User: The target is ribosome-binding factor A from Eubacteriales, possibly one domain of it, a protein that helps mature the small ribosomal subunit. Its sequence: MPKTLRSGRLNEEIMREVSDIVKNGMKDPRISQMTSVLRAEVTRDLSFAKVYVSVYGDEAARKDTLEALVAARGYIRSELAKRLSLRRVPALIFVMDDSIEYAIHMSKLIDDVIQDDQHEEE
The starting binder is a 70-residue minibinder: DNDAVEELSAIALNMFYNGITSPEAIQRLADVVKSYSLDVQRKFLQMMQRQADEEPSIQRFRDRLARAIN

Structure prediction before any mutation:
């Protein structure tokens, strides 16, 4: 069962390394101070990793932090690839335990895709 | 190309898992996807279908997105 064994190891490594990047590799204090990585689940085709996070704070602080995480996903992915010594790792999906009030702020993330290339250099 | 398909899919999945599935949000993403080539559009919908195959709860979101694109 190569896929199942490989997925289990990759999940653990992604969780560990993303947790360290979030805590120690980010300049944004909303990310480094208020965010805990709980687990990671790589999709079957290995294209995406769901990174489950807990964010402390009131609703406004949680929204700000999730926006910052999603905006930084390319940077975090690049750091993850370096730490795992891989040319390519799964793209990151950040999943929070309370997403109802976040819906409005994710519209800004869509706008970032429209303005695209220059922000991928983070 | 494949990088664009992955990025669009990551945006779509971040929307889905965080409850950003209003008709307005879906239309905004659809409009962005439509600015890419037809090949990218088809590959994006195929990628979203692969995710829906693995997690059935994604299927309605993917179908709504496909209708907005087509």
């Amino acid at each position: 069962m190569p896929k199942t064994l490989r997925s289990g190891r990759l999940n653990e490594e992604i969780m560990r390394e993303v947790s360290d990047i979030v805590k120690n590799g980010m300049k944004d204090p909303r990310i480094s101070q208020m965010t805990s990585v709980l687990r990671a689940e790589v999709t079957r085709d290995l294209s995406f990793a769901k990174v489950y996070v807990s964010v402390y704070g009131d609703e406004a602080a949680r929204k700000d932090t999730l926006e910052a995480l999603v905006a930084a996903r390319g940077y975090i992915r690049s750091e993850l690839a370096k730490r795992l010594s891989l040319r390519r790792v799964p793209a990151l999906i950040f999943v929070m335990d309370d997403s109802i009030e976040y819906a409005i702020h994710m519209s800004k993330l869509i706008d970032d895709v429209i303005q695209d290339d220059q922000h991928e250099e983070e | 190309d494949n990088d664009a398909v992955e990025e669009l899919s990551a945006i779509a999945l971040n929307m889905f898992y965080n409850g950003i599935t209003s008709p307005e949000a879906i239309q905004r993403l659809a409009d962005v996807v439509k600015s890419y080539s037809l090949d990218v559009q088809r590959k994006f919908l195929q990628m979203m279908q692969r995710q829906a195959d693995e997690e059935p709860s994604i299927q309605r979101f993917r179908d709504r997105l496909a209708r907005a694109i087509n």
What does the site look like?

Expert: It is a greasy strip with charged edges. The target's strands supply Phe48, Lys50 and the run from Ala91 to Met96; a helix adds Leu66, Val70, Arg73 and Arg77; loops bring Thr43, Arg44, Asp45 and Arg88. The binder covers it mainly with helix 1, helped by helix 3. Both the structures and the verdicts on binding here are computed by a model that scores predicted interfaces; none of it is measured.

User: Start with Arg28→Ile, in the binder's helix 2. Arg28 has no steady contact with the target. Could I trouble you to assess whether this makes a better or a worse binder?

Expert: A much worse binder, by prediction. Ile28 finds no steady contact either, but the pose shifts and the binder's Asn14 loses its hydrogen bond to the backbone of the target's Leu92. That lost bond may be part of the cost; the contacts don't show why position 28 matters so much. The reference remains the starting design.

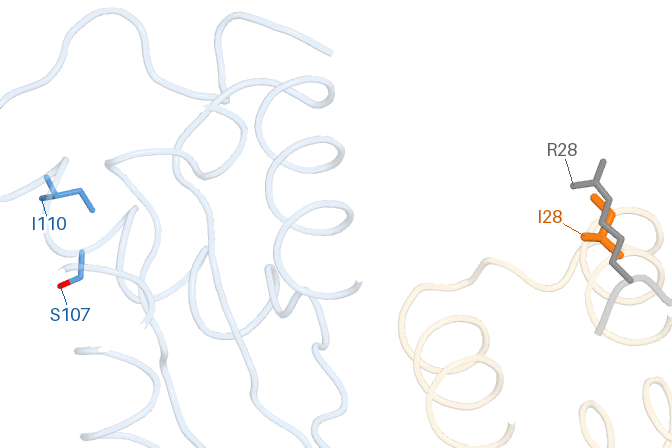
Arg28→Ile near the target's Ser107 and Ile110, with the old side chain gray, the new one orange and the target's residues blue. Throughout, dashed lines are the polar contacts of just the one model drawn; some don't hold up in repeat predictions, and the text doesn't count them.

User: Also in helix 2, Ala25→Leu swaps a small side chain with no steady target contact for a larger, greasy one. Does this mutant outperform the reference at binding?

Expert: No, it is predicted to underperform. Leu25 does gain contact with the target's Met106 and Ser107, while the binder's Glu54 loses its contact with Thr43. The new greasy contact evidently doesn't pay for itself in the model, though the contacts alone don't say why. The reference is unchanged.

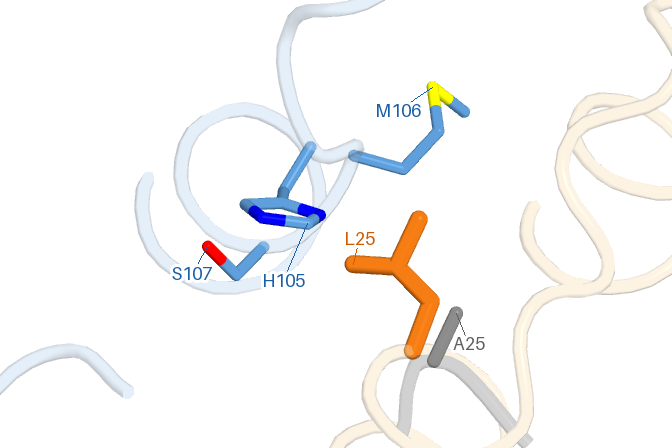
Ala25→Leu beside the target's His105, Met106 and Ser107.

User: Now a triple replacement in helix 1: Asp3→Trp/Ala10→Tyr/Tyr17→Asn. Asp3 forms a salt bridge with the target's Arg88, Ala10 lightly meets Phe48, Arg73, Ala91 and Ile93, and Tyr17 lies against Lys50, Ile93 and Val95. Can you help me understand the effect on how well the binder recognises the target?

Expert: Recognition is predicted to suffer badly. The model can't place this mutant reliably, so there are no new contacts to read. The set removes a charge pair and an aromatic contact while adding bulk at position 10; any of these could contribute, and the trial can't separate them. The reference stays.

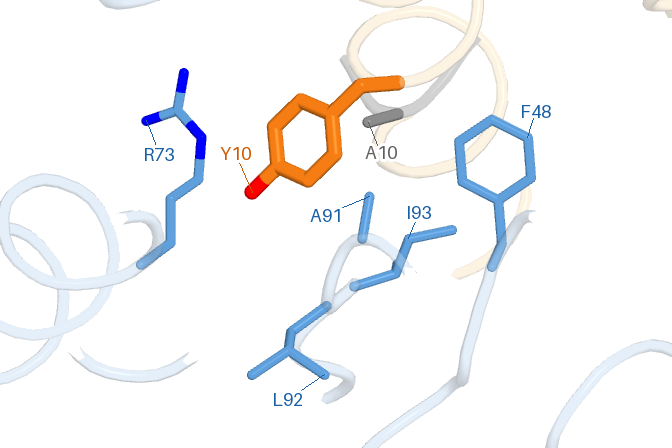
Ala10→Tyr, from the triple mutant, with the target's Phe48, Arg73, Ala91, Leu92 and Ile93.

User: Next is Glu6→Gly, in helix 1. Glu6 makes salt bridges with the target's Arg77 and Arg88. Up, down or flat: predicted binding after this replacement?

Expert: Down. Gly6 has no charge to offer the two arginines and keeps only a faint touch on the target's Phe48. Losing the acidic partner is the likely reason. Glu6 stays in the reference.

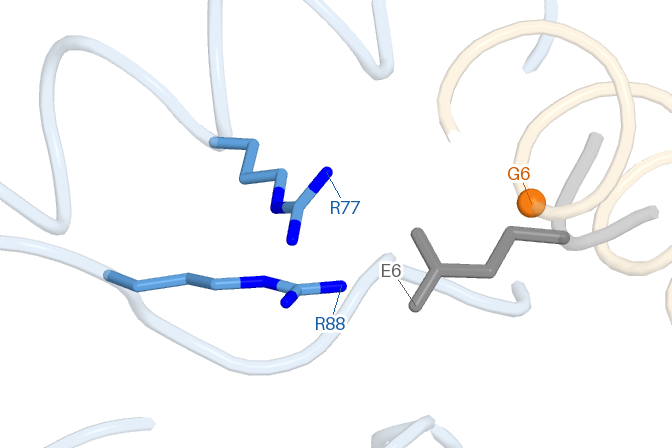
Glu6→Gly facing the target's Arg77 and Arg88.

User: Over to helix 3 and Glu54→Gly. Glu54 lies against the target's Thr43 and Arg44, and its side chain hydrogen-bonds to the backbone of Arg44. Is it correct to say that this mutant outperforms the reference?

Expert: Incorrect; the prediction is that it underperforms. Gly54 has no steady contact, the pose shifts, and the neighbouring Glu55 loses its salt bridge with the target's Lys50. Glycine has no side chain to replace what Glu54 provided, which probably explains much of the drop. The reference is kept.

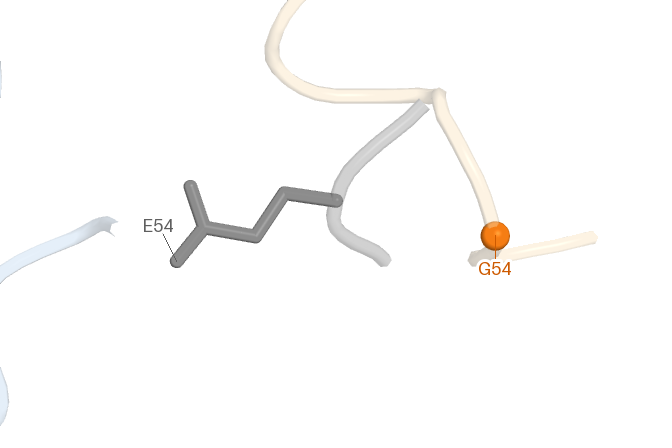
Glu54→Gly, with the old binder laid onto the new pose; no target residue is close enough to be drawn.

User: Asn18→Asp, in helix 1, is a small change in size. Asn18 lies against the target's Leu66, and its side chain hydrogen-bonds to the backbone of Phe94 and Met96. Would you classify the mutant as affinity-enhancing, affinity-reducing or neutral?

Expert: Affinity-reducing, and strongly so, in the model's view. It finds no dependable pose for the mutant, so Asp18's contacts can't be read. The two side chains are nearly the same size, so the added negative charge is the likelier culprit. The reference keeps Asn18.

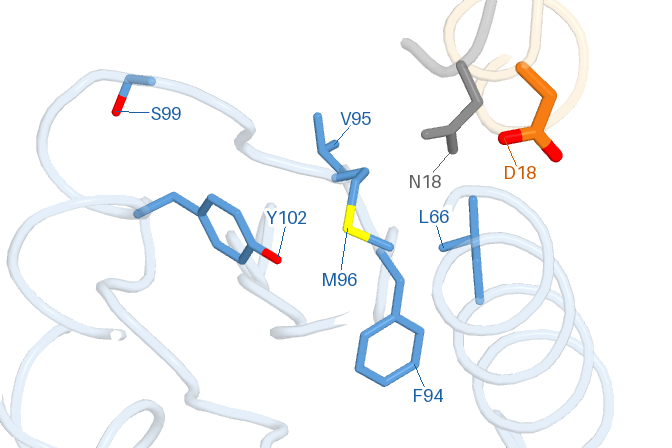
Asn18→Asp, with the target's Leu66, Phe94, Val95, Met96, Ser99 and Tyr102.

User: Back in helix 2, Leu29→Glu replaces a greasy side chain that has no steady target contact. A better or a worse binder?

Expert: A better binder, the model predicts. Glu29 makes no steady contact either, though the pose shifts, so the contacts don't explain the gain. A charged side chain may simply suit a position away from the target better than a greasy one. Leu29→Glu is carried forward, and the reference now has Glu29.

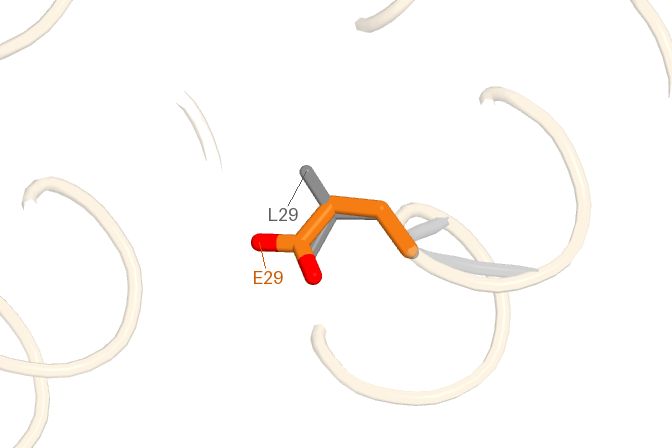
Leu29→Glu, with the old binder laid onto the new pose; no target residue is close enough to be drawn.

User: On that reference, take Glu6→Leu/Glu29→Met/Lys43→Gln. Glu6 bridges the target's Arg77 and Arg88; Glu29 in helix 2 and Lys43 in helix 3 have no steady contact. Does this mutant outperform the reference?

Expert: No, it is predicted to underperform. Leu6 settles against the target's Phe48 and Ala91 but can't pair with the arginines; Met29 and Gln43 make no steady contact. The lost charge at position 6 is a plausible cause, in line with the glycine mutant, but the other two replacements may share the blame. None is kept.

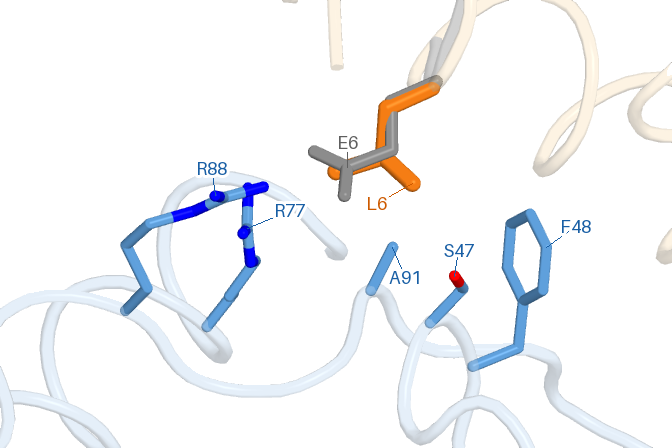
Glu6→Leu, from the triple mutant, with the target's Ser47, Phe48, Arg77, Arg88 and Ala91.

User: Asp3→Glu, near the start of helix 1, keeps the charge and lengthens the side chain. Asp3 forms a salt bridge with the target's Arg88. What does this do to recognition?

Expert: Recognition looks essentially the same in the model. Glu3 has no steady contact, so the bridge is gone at no visible cost. Perhaps that is because Glu6 also pairs with Arg88. The reference keeps Asp3.

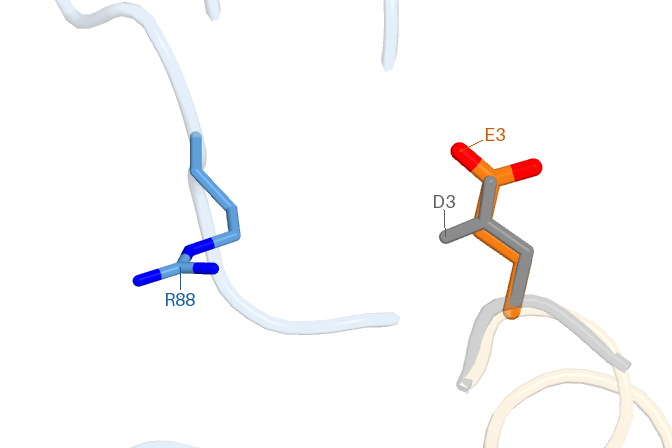
Asp3→Glu near the target's Arg88.

User: Another triple: Asp1→Ser/Ser9→Ala/Ile11→Leu. Asp1, in the leading loop, has no steady contact; in helix 1, Ser9 rests on the target's Phe48 and Ile11 lightly meets Arg73. Up, down or flat?

Expert: Up, by prediction. Ala9 still rests on Phe48, Leu11 makes fuller contact with Arg73, and the binder's Glu7 gains a salt bridge with Arg77. Ser1 stays clear of the target, and the binder's Met47 loses a contact with Ser47. The new contacts near the arginines may help, but the credit can't be divided. All three replacements join the reference.

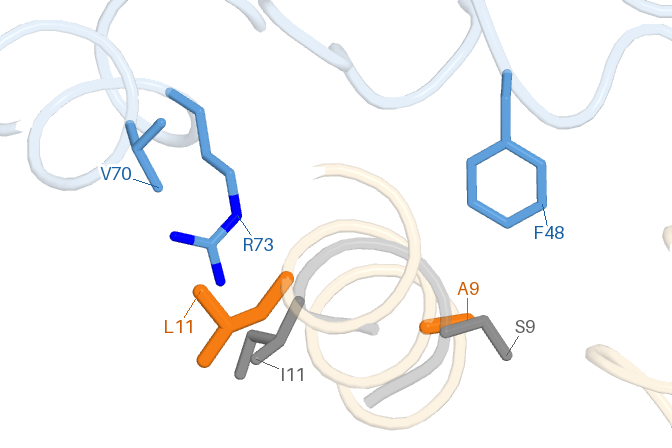
Ser9→Ala and Ile11→Leu, with the target's Phe48, Val70 and Arg73.

User: Lys43→Gln now comes alone. Lys43, in helix 3, has no steady target contact. Is it correct to say that this mutant outperforms the reference?

Expert: Incorrect; predicted performance is on par. Gln43 makes no steady contact either, so losing the positive charge here probably matters little to the target. The reference keeps Lys43.

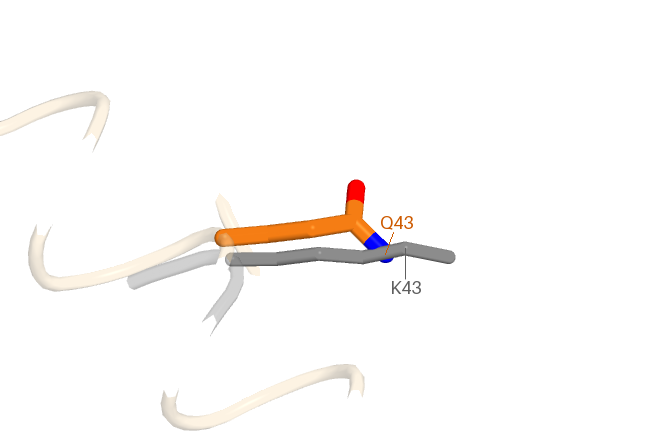
Lys43→Gln; no target residue is close enough to be drawn.

User: Then Leu11→Ser/Tyr17→Asp/Asn18→Gly, all in helix 1. Leu11 lies against the target's Arg73; Tyr17 covers Lys50, Ile93 and Val95; Asn18 touches Leu66 and hydrogen-bonds to the backbone of Phe94 and Met96. Enhancing, reducing or neutral?

Expert: Affinity-reducing, according to the model. Asp17 gains a salt bridge with Lys50 and still touches Val95, but loses Ile93. Ser11 has only a trace of contact with Arg73, and Gly18 has nothing steady. One new charge pair probably can't repay so much lost contact, though the three effects can't be told apart. The reference is unchanged.

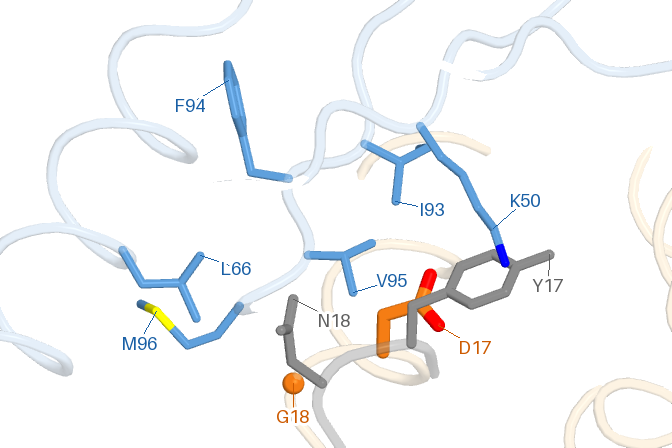
Tyr17→Asp and Asn18→Gly, with the target's Lys50, Leu66, Ile93, Phe94, Val95 and Met96.

User: Asn14→Thr sits mid-helix 1. Asn14 lies against the target's Val70 and Ile93, and its side chain hydrogen-bonds to the backbone of Leu92 and Phe94. A better or a worse binder?

Expert: A better one, by prediction. Thr14 keeps the hydrogen bond to the backbone of Phe94 and touches Phe94 itself. Yet the bond to Leu92 goes, as do Leu11's firm contact with Arg73 and Glu55's salt bridge with Lys50. Fewer contacts don't explain a gain; a slightly smaller side chain may just fit better. Asn14→Thr is carried forward.

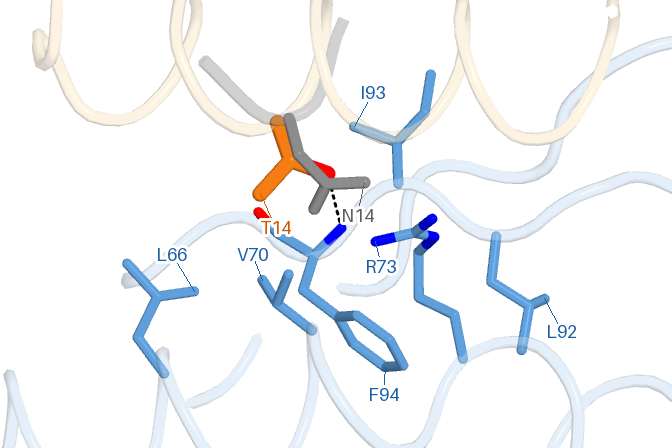
Asn14→Thr, with the target's Leu66, Val70, Arg73, Leu92, Ile93 and Phe94.

User: In helix 3, Met47→Gln makes a greasy side chain polar. Met47 rests on the target's Phe48. Does the mutant outperform the reference?

Expert: No, the two are predicted to perform alike. Gln47 still rests on Phe48; the similar length of the two side chains may be why the change is tolerated. Met47 stays in the reference.

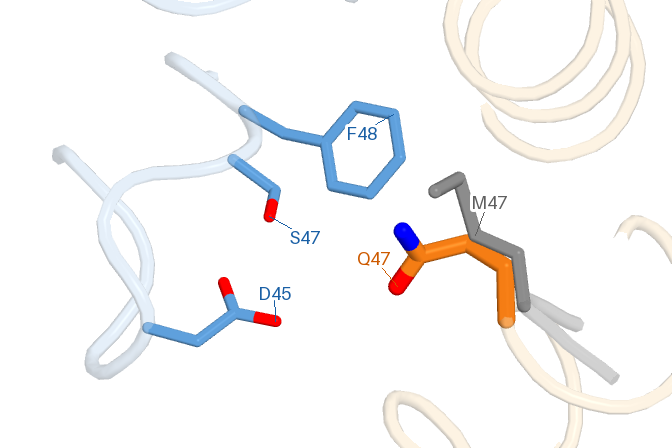
Met47→Gln, with the target's Asp45, Ser47 and Phe48.

User: Returning to position 14, try Thr14→Trp. Thr14 touches the target's Phe94 and hydrogen-bonds to its backbone. How does that affect recognition?

Expert: Recognition is predicted to suffer severely. Trp14 reaches the target's Val70 and Ile93 and keeps a hydrogen bond to the backbone of Phe94, and the binder's Glu54 regains Thr43 and the backbone of Arg44. But Asn18 loses its contact with Leu66. The indole is probably too bulky for this spot, whatever it touches. Thr14 stays.

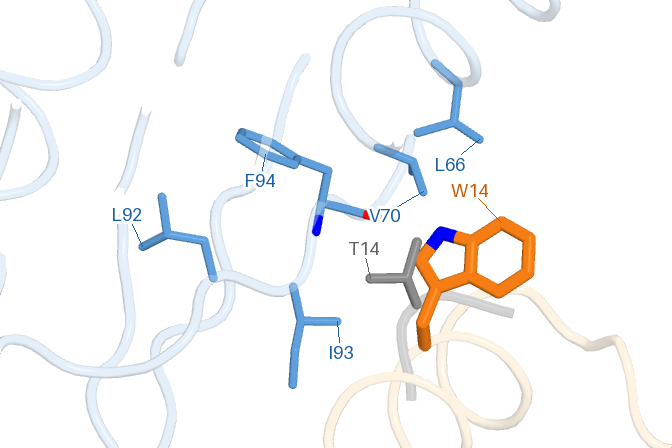
Thr14→Trp, with the target's Leu66, Val70, Leu92, Ile93 and Phe94.

User: Ala10→Phe enlarges a small helix 1 side chain that rests on the target's Phe48. Up, down or flat?

Expert: Far down, in the model's estimate. Phe10 meets the target's Arg73, Leu92 and Ile93, and the pose shifts. Glu6 now touches Phe48, and Glu54 regains Thr43 and the backbone of Arg44, but Glu7 loses its salt bridge with Arg77 and Thr14 loses both its contacts with Phe94. The ring is likely too large to fit without displacing the helix. The reference keeps Ala10.

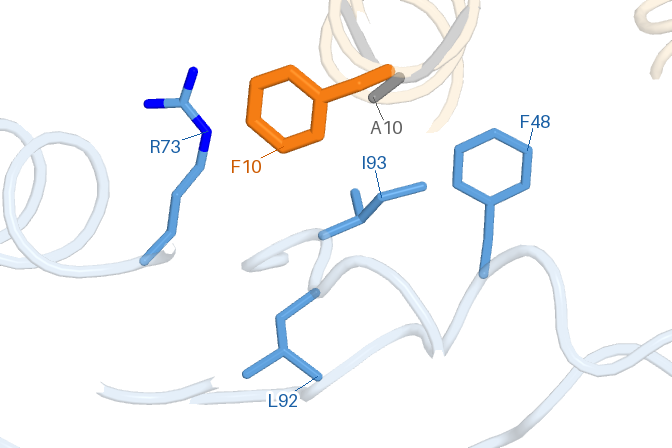
Ala10→Phe, with the old binder laid onto the new pose and the target's Phe48, Arg73, Leu92 and Ile93.

User: What about Ala10→Gln/Leu11→Phe/Asn18→Tyr? Ala10 rests on the target's Phe48, Leu11 lightly meets Val70 and Arg73, and Asn18 touches Leu66 and hydrogen-bonds to the backbone of Phe94 and Met96. Is it correct to say that this mutant outperforms the reference?

Expert: Incorrect; it is predicted to underperform by a wide margin. The model settles on no trustworthy pose, so the new contacts are unknown. All three side chains grow, and crowding is a reasonable suspicion, but no single replacement can be blamed. The reference stands.

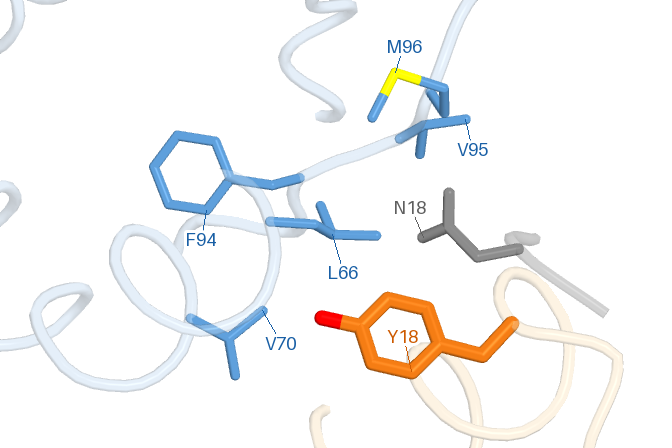
Asn18→Tyr, from the triple mutant, with the target's Leu66, Val70, Phe94, Val95 and Met96.

User: And Glu7→Leu/Thr14→Pro/Tyr17→Ala, again in helix 1? Glu7 bridges the target's Arg73 and Arg77, and its backbone hydrogen-bonds to Arg73. Thr14 touches Phe94 and bonds to its backbone; Tyr17 covers Lys50, Ile93 and Val95. Enhancing, reducing or neutral?

Expert: Strongly affinity-reducing, the model predicts, again with no reliable pose to read. Proline tends to break helices, which may matter most here, but an acidic and an aromatic side chain vanish too, and the trial can't weigh them. Nothing is carried forward.

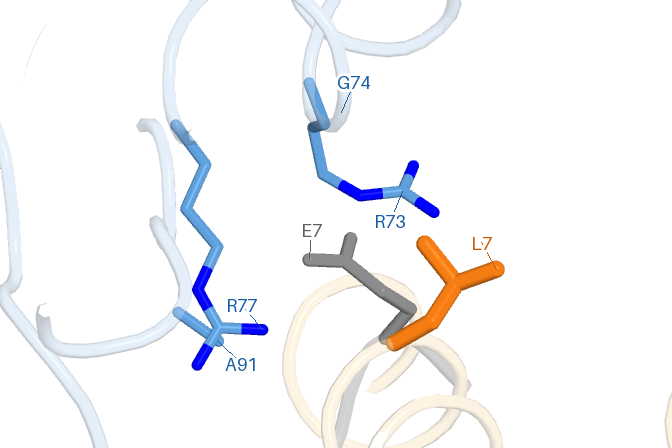
Glu7→Leu, from the triple mutant, laid onto the earlier design's pose, with the target's Arg73, Gly74, Arg77 and Ala91.

User: Which design is the best overall?

Expert: The one with Leu29→Glu, Asp1→Ser/Ser9→Ala/Ile11→Leu and Asn14→Thr, predicted to bind far better than the start. Its sequence: SNDAVEELAALALTMFYNGITSPEAIQREADVVKSYSLDVQRKFLQMMQRQADEEPSIQRFRDRLARAIN

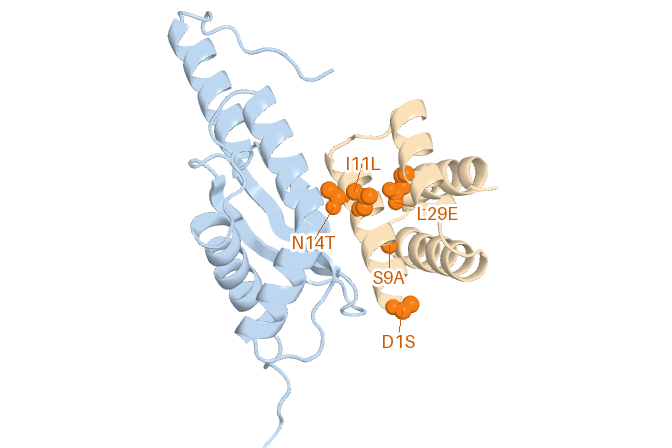
The whole final complex, target pale blue and binder pale orange, with the side chains that differ from the start as orange spheres.

User: So what does this target want from a binder?

Expert: The predictions favor a helix 1 that is acidic at one end and closely fitted along the greasy strands. Position 6 wants an acidic side chain for the target's Arg77 and Arg88: glycine alone lowers the prediction, and leucine does no better in company. Glu7 pairs with Arg73 and Arg77, but was replaced only within a group. Asp3 looks less critical, since its bridge can go without visible cost.

Against Phe48, keep positions 9 and 10 small; phenylalanine at 10 is costly on its own. Leu13 covers Phe48 and Ile93, though it was never varied. Position 14 favors a small polar side chain, threonine over asparagine, and rejects tryptophan. At 17, tyrosine covers Lys50, Ile93 and Val95; every mutant lacking it does worse, but always alongside other replacements. At 18, keep asparagine for Leu66 and the backbone of Phe94 and Met96, since even aspartate is costly.

In helix 3, position 47 accepts methionine or glutamine against Phe48. Glu54 was worth keeping in the starting design, though its contacts come and go. Away from the interface, Arg28 and a small residue at 25 are favored, as is glutamate over leucine at 29, for reasons the contacts leave open. Above all, avoid judging a replacement by the contacts it adds: bulky side chains here often gain some and are still predicted to bind worse.